# Shaping a nanobody interface against a fungal HPt domain

Target, an HPt domain-containing protein from Pezizomycotina: MDDDEEEREFSKSIVFGFFEQAEQTFEEMKEALDKSDLAALASLGHFLKGSSATLGLTKVKDSCERIQHFGQKKDESGTVDEPDAAVCLKRIRETLKEVKEQYQEVEGVLRKFYA

Starting binder, a 126-residue nanobody (VHH): QVQLVESGGGLVQAGDSLRLSCAASGRTFHLLASGWFRQALGKEREFVAVIRRVDGYTYYTDSVKGRFTISRDNAKNTVYLQMNSLKPEDTAVYYCARIENLLNLRGREPSDYDYWGQGTQVTVSS

A model of the two together, with the target as the first chain:
């Protein structure tokens, strides 16, 4: 077995696995926003934060962490309460747009690298 | 949360075939790979097979190569293990498992897996 070819195929599978997780997570966040489900949004933000951190995608990770904090009814830092759910949902909606843009830039670079 | 339910086990004769199924329910969209393990009485749980969702890559333990085939049906969130030419040493409880952690996609060890089913007994008599 060619170890170099196997390791490249394995690393590609990790990156493309992340693409599937991210795109599906964004769809779930849209559905959770439609339902005003802050708890689901916090959980989804936490999940994608972890996946993004695995790949060293700092901007995506940080935006997902903000979504997690807003879903927990906190401010951006996660240390101050934000009891107004409508404010939290608005901030999540804005942050989701931002993280999708950050993701698309990284996706383009990585797809070209593995092309 | 994710729940996994195995089915298709039973008592068969040496040389027979069985097809195990593993249906996933709950929040399954983050699952990246699926595996089968087995545990014979008095032994440790051992790896049987793994399939990756993204590229369809499969890997099998040596003792089942050529006899067992792992496959998936993404529309049904179901993974299968086709077991042909069964032998008495294949007797075990068979567990399905799923991976969501990107770092664990090799899927060869129990610790790589995030979710486990309760198991289905396969008994192969001589």
């Amino acid at each position: 077995m060619d170890d170099d070819e196997e390791e490249r195929e394995f690393s590609k599978s990790i990156v493309f696995g992340f693409f599937e997780q991210a795109e599906q997570t964004f769809e779930e966040m849209k559905e959770a926003l439609d339902k005003s489900d802050l708890a689901a949004l916090a959980s989804l933000g936490h999940f994608l934060k972890g996946s993004s951190a695995t790949l060293g995608l700092t901007k995506v990770k940080d935006s997902c962490e903000r979504i997690q904090h807003f879903g927990q009814k906190k401010d951006e830092s996660g240390t101050v309460d934000e009891p107004d759910a409508a404010v939290c949902l608005k901030r999540i909606r804005e942050t989701l747009k931002e993280v999708k843009e950050q993701y698309q830039e990284v996706e383009g670079v990585l797809r070209k690298f593995y092309a | 949360q994710v729940q996994l339910v195995e089915s298709g086990g039973g008592l068969v004769q040496a040389g027979d075939s069985l097809r195990l199924s593993c249906a996933a329910s709950g929040r399954t969209f983050h699952l990246l790979a699926s595996g089968w393990f087995r545990q014979a009485l008095g032994k440790e749980r051992e790896f049987v097979a793994v399939i990756r969702r993204v590229d369809g890559y499969t890997y099998y333990t040596d003792s089942v190569k050529g006899r067992f085939t792992i496959s998936r049906d993404n529309a049904k969130n179901t993974v299968y293990l086709q077991m042909n030419s069964l032998k008495p040493e294949d007797t075990a409880v068979y567990y399905c498992a799923r991976i969501e952690n990107l770092l664990n996609l090799r899927g060869r060890e129990p610790s790589d897996y995030d979710y486990w089913g309760q198991g289905t007994q396969v008994t192969v008599s001589s």

The site is a helical surface, and both chains are numbered sequentially. In the starting design, the binder's CDR1 lies against target Q21, Q24, T25, E28 and F47, while CDR2 meets target S13, F16 and E20. CDR3 runs from target E7 and F10 across I14 and F18 to T54. All structures and outcomes here are computed, not measured. Each round mutates the current lead and is judged against it.

## The two ends of the site

In round 1, when R106L is applied to CDR3, contact with the target should weaken. The binder's arginine rests on target F10 and forms a salt bridge with E7. Leucine still lies against the ring but has no charge to offer the glutamate, which probably accounts for the decline. The starting design is retained.

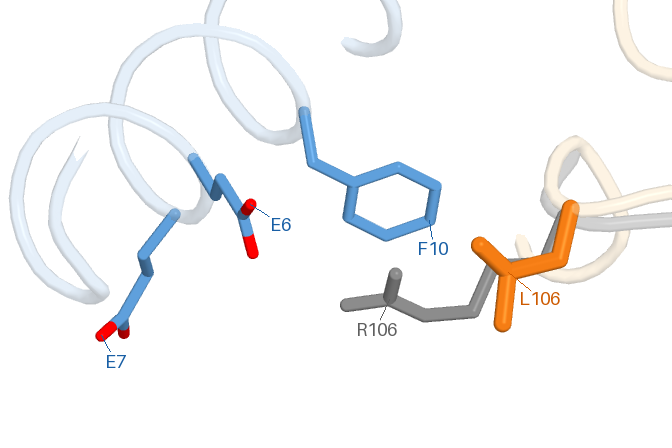
R106L beside target E6, E7 and F10, with the old side chain in gray, the new one in orange and target residues in blue. In every panel, a dashed line is a polar contact in that particular model; the text counts only contacts that most of the models share.

Round 2 brings F29R/L105I, which is predicted to benefit binding and becomes the current lead. In CDR1, F29 merely leans on target Q24 and E28, whereas arginine keeps Q24 and forms salt bridges with E28 and E31. In CDR3, isoleucine preserves the leucine's packing against target F10 and I14 and adds S13. Binder R27 also takes up a hydrogen bond to target T25 as binder H30 gives one up. Charge complementarity is an attractive explanation, although the two mutations are not separated.

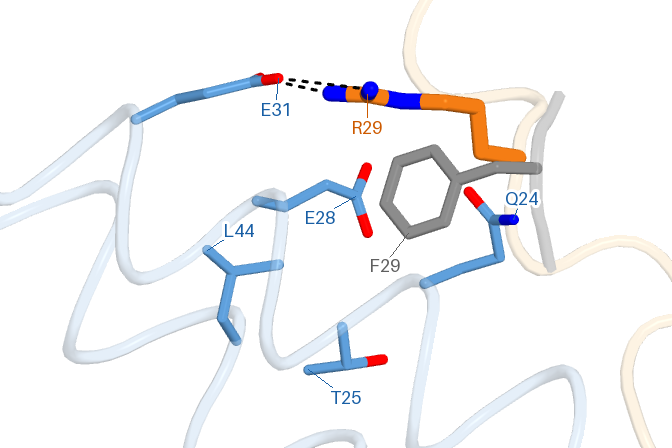
F29R with target Q24, T25, E28, E31 and L44.

## The centre of the site and its flanks

Binding to the target after L32K, in round 3, is predicted to be greatly reduced. This CDR1 leucine covers target G17 and Q21, and the lysine variant cannot be placed on the target with confidence. A glycine leaves the helix surface open to close packing, so a charged side chain may be costly to bury here.

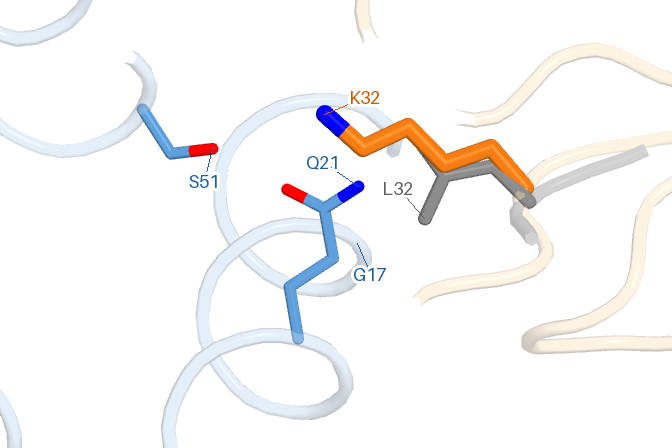
L32K laid onto the earlier design's pose, with target G17, Q21 and S51.

In silico, the affinity of round 4's H30D variant declines relative to the current lead. The CDR1 histidine sits against target F47 and makes a backbone hydrogen bond to Q21. Aspartate keeps no stable contact, the binder shifts, and its R27 lets go of target T25 and E28. A short, negative side chain plausibly suits neither the aromatic ring nor the acidic surface nearby.

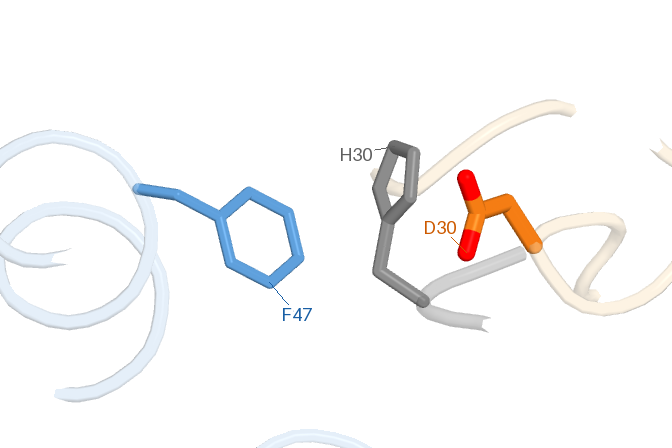
H30D beside target F47.

D55N/L102N, in round 5, is expected to lower affinity sharply. In CDR2, asparagine turns a glancing contact with target S13 into packing. In CDR3, L102 occupies a pocket lined by target I14, G17, F18, Q21, S51 and T54, where asparagine finds no lasting hold, and the binder changes position. Putting a polar amide in place of a well-enclosed leucine is the likelier cause, though it is not tested alone.

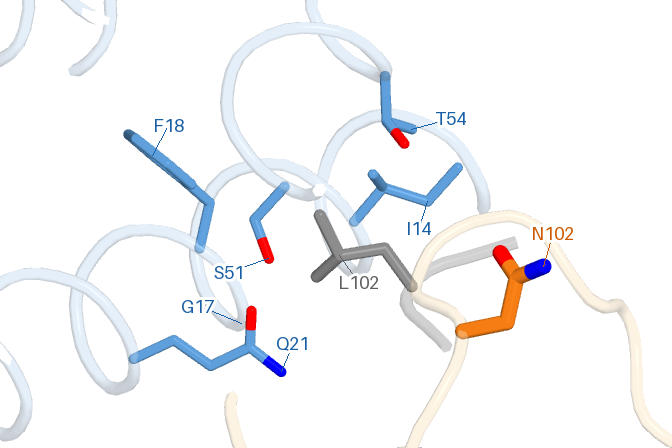
L102N with target I14, G17, F18, Q21, S51 and T54.

When I105Y is applied in round 6, contact with the target should weaken markedly. Tyrosine touches the same target residues as isoleucine, F10, S13 and I14, and binder R52 even gains a hydrogen bond to S13. The contacts do not explain the loss, though the larger ring may fit awkwardly.

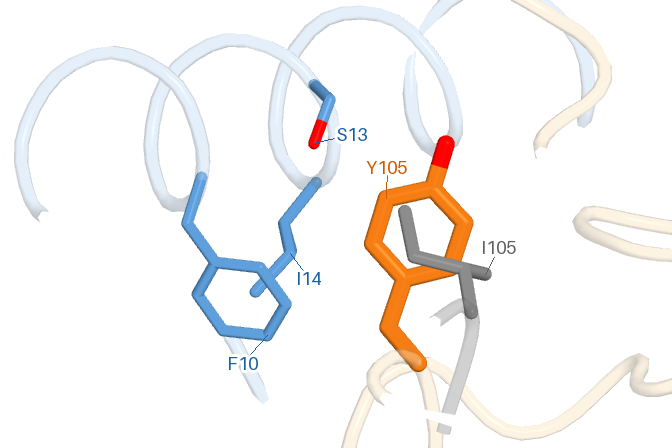
I105Y with target F10, S13 and I14.

Applied in round 7, V54N/L102Y is predicted to be highly detrimental to binding. The CDR2 valine lies against target F16, and asparagine makes that position polar, while tyrosine brings a bulky ring and a hydroxyl to the leucine's pocket. No reliable arrangement of the complex emerges, and either mutation could be responsible.

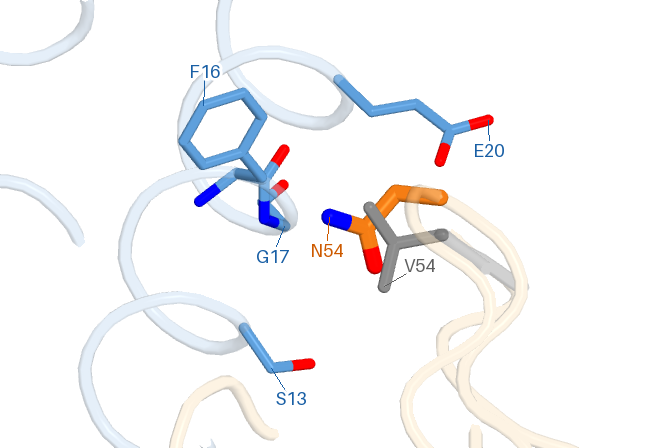
V54N with target S13, F16, G17 and E20.

## The CDR2 and CDR3 periphery

Predicted binding after round 8's R53H/R106Q is improved, and this variant becomes the current lead. Histidine gives up the CDR2 salt bridge to target E20 without a steady replacement. Glutamine rests on target F10 as arginine does, and because R106 no longer pairs with target E7 in the preceding lead, it has no salt bridge to forfeit, unlike in round 1. Binder I105 also withdraws from target F10 and I14. These contacts do not account for the gain, but they suggest that the bridge to E20 is dispensable.

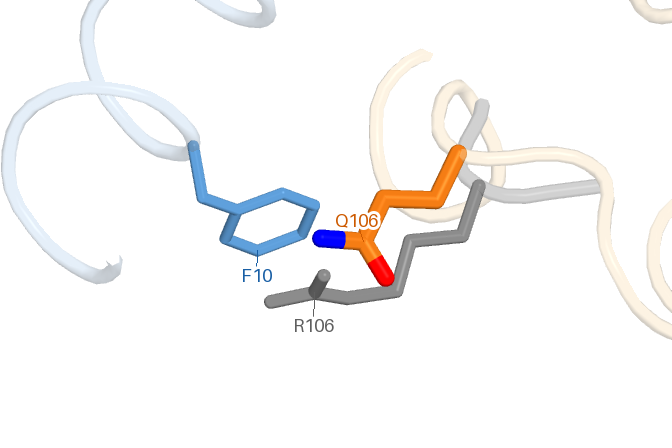
R106Q beside target F10.

## CDR1 and the acidic patch

In round 9, the R27K/H30Y variant's in silico affinity falls far below that of the current lead. Binder R27 hydrogen-bonds to target T25, pairs with E28 and lies along L44 and F47. Lysine retains the charge but lacks the flat guanidinium group, and tyrosine enlarges the ring that position 30 presents to F47. The model finds no convincing pose, so the two effects cannot be told apart.

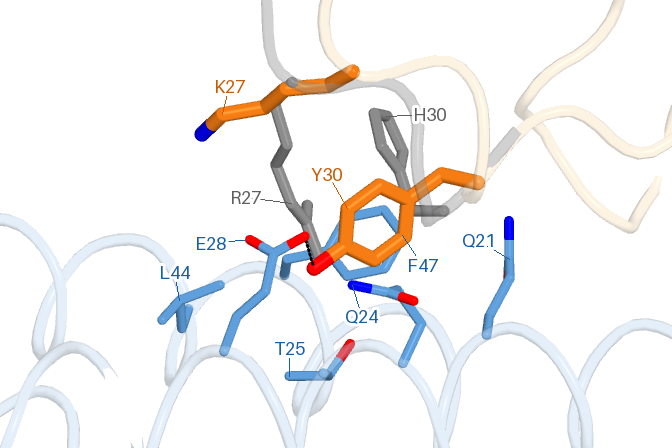
H30Y and R27K with target Q21, Q24, T25, E28, L44 and F47.

R29F/H30N, in round 10, is expected to lower affinity steeply. Restoring phenylalanine removes the groups that hydrogen-bond to target Q24 and pair with E31, while asparagine removes the ring that meets target F47. The binding mode becomes uncertain. Since the starting design accommodates F29, the change at position 30 may well contribute.

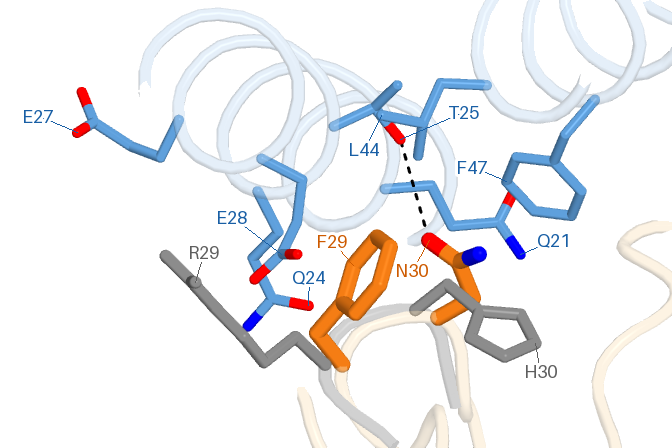
R29F and H30N with target Q21, Q24, T25, E27, E28, L44 and F47.

When round 11 applies R29S/L103P, contact with the target should weaken. Serine still hydrogen-bonds to target Q24 but no longer reaches E28 or E31, and binder R27 loses target T25 and L44. Proline in CDR3 keeps the leucine's contact with target T54. The missing salt bridge is a reasonable explanation, although proline may also constrain the loop.

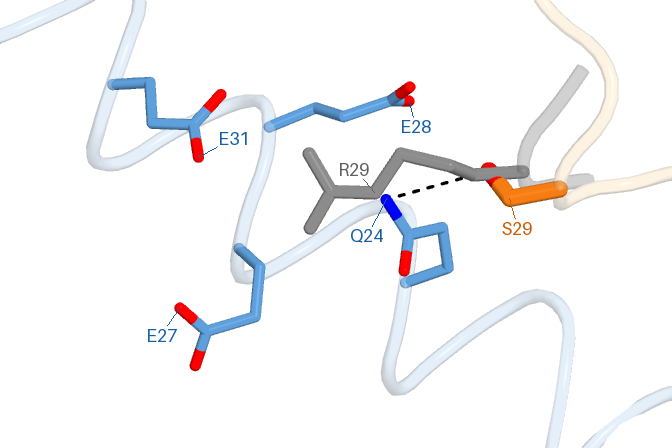
R29S with target Q24, E27, E28 and E31.

Applied in round 12, R27K/L102G is predicted to harm binding severely. Glycine removes the side chain that fills the pocket at target F18, S51 and T54, while lysine again replaces the arginine beside target E28. No dependable pose remains. An empty pocket would be costly, but R27K is also present in round 9 and may share the responsibility.

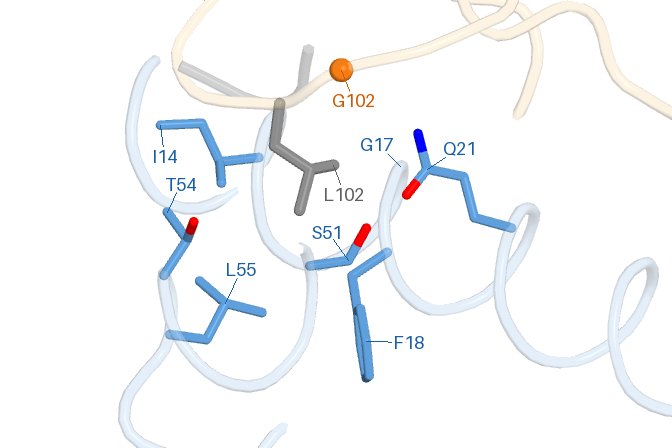
L102G with target I14, G17, F18, Q21, S51, T54 and L55.

Binding after R29L, in round 13, is predicted to be much reduced. Leucine still touches target Q24, but the hydrogen bond to it, the packing on E28 and the salt bridge to E31 all disappear. This single mutation isolates position 29. Together with the phenylalanine and serine variants, it suggests that the acidic patch favors a long, positive side chain.

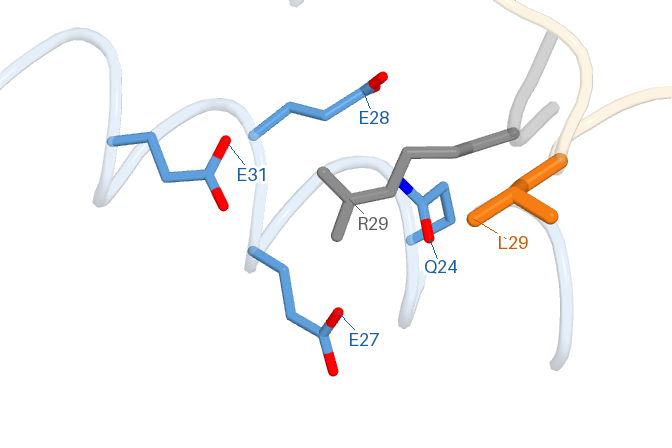
R29L with target Q24, E27, E28 and E31.

## The surface around target F16, G17 and F18

In silico, round 14's L32Q/L102I variant has far lower affinity than the current lead. Glutamine covers target G17 and Q21 as leucine does, but with a polar tip. Isoleucine keeps target F18 and reaches I14 and L55, yet leaves G17, Q21, S51 and T54, and binder R27 loses several partners. The pocket may be sensitive even to side-chain branching, although polarity at position 32 could also explain the result, as in round 3.

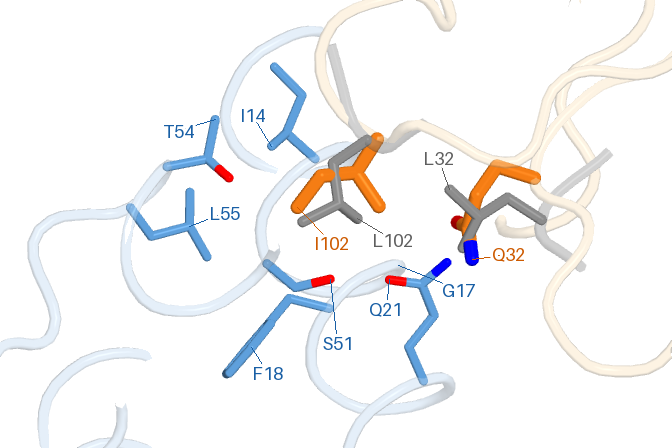
L102I and L32Q with target I14, G17, F18, Q21, S51, T54 and L55.

H30F/L102Y, in round 15, is expected to lower affinity drastically. Phenylalanine offers target F47 a ring without histidine's polar nitrogens, and tyrosine may again be too large for the pocket at target F18. The complex cannot be modelled confidently, leaving each contribution unresolved.

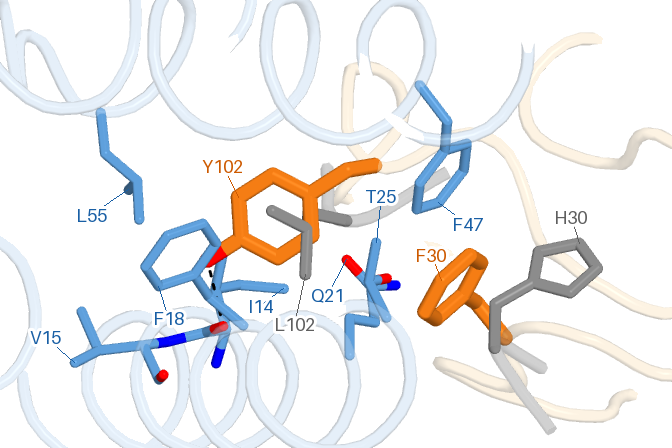
L102Y and H30F with target I14, V15, F18, Q21, T25, F47 and L55.

When L102F/I105H is applied in round 16, contact with the target should weaken greatly. Both CDR3 positions exchange an aliphatic side chain for a ring, one in the pocket at target F18 and the other beside target S13. No credible pose results. Crowding is a possible cause, consistent with the tyrosine variants at both positions.

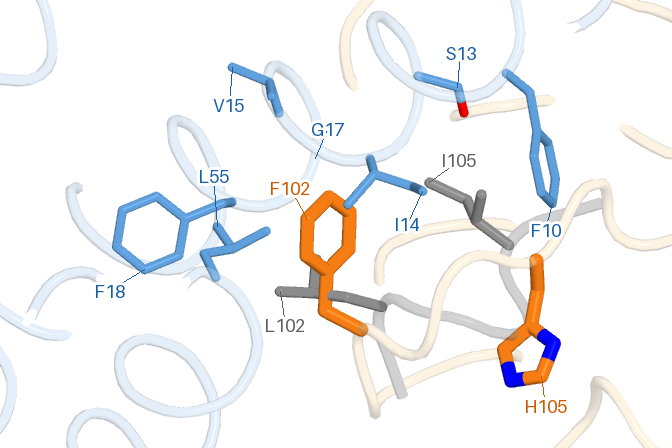
L102F and I105H with target F10, S13, I14, V15, G17, F18 and L55.

Applied alone in round 17, V54F is predicted to be beneficial for binding, and it is carried forward. The CDR2 valine reaches only target F16, whereas phenylalanine spreads across S13, F16 and G17. Binder E100 also comes to rest on target F47. The small serine and glycine presumably leave room for a ring to lie along the helix and bury more surface.

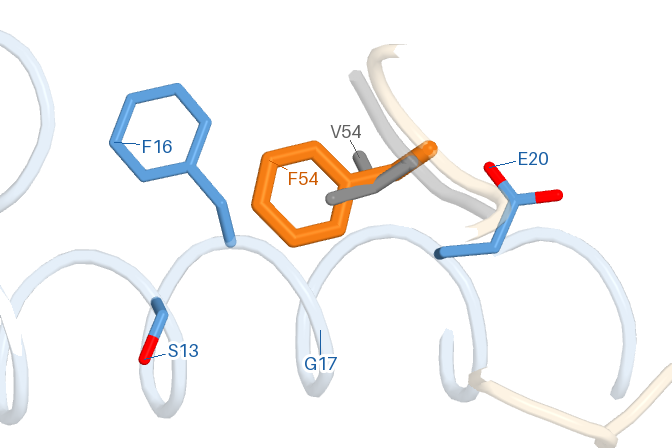
V54F with target S13, F16, G17 and E20.

## The assembled interface

The best design overall carries F29R/R53H/V54F/L105I/R106Q. It is predicted to bind far better than the starting nanobody, and its interface is modelled with confidence.

Final binder: QVQLVESGGGLVQAGDSLRLSCAASGRTRHLLASGWFRQALGKEREFVAVIRHFDGYTYYTDSVKGRFTISRDNAKNTVYLQMNSLKPEDTAVYYCARIENLLNIQGREPSDYDYWGQGTQVTVSS

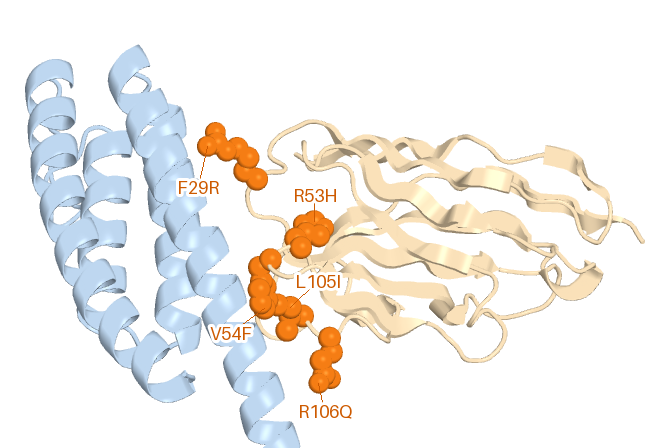
The whole final complex, with the target in pale blue, the binder in pale orange and the side chains that differ from the start as orange spheres.

The predictions favor a binder that brings positive charge to the target's acidic patch and well-fitted nonpolar side chains to the surface around G17. In CDR1, they favor arginine at position 29, reaching target Q24, E28 and E31, and histidine at 30, which in the final model lies against F47 and hydrogen-bonds to Q21, T25 and E28. Binder R27, paired with target E28, appears worth keeping, although it is never varied alone.

At the centre, the predictions favor leucine at 32 over target G17 and Q21, phenylalanine at 54 along S13, F16 and G17, and leucine at 102 in the pocket at F18. Every variant replacing L102 fares far worse, though each carries a second mutation. Isoleucine suits position 105, while 53 and 106 together can give up their arginines.

The changes to avoid, on these predictions, are an uncharged residue at 29, an acid at 30, a charged or polar residue at 32, a ring at 105, and any change in the size, branching or polarity of the leucine at 102.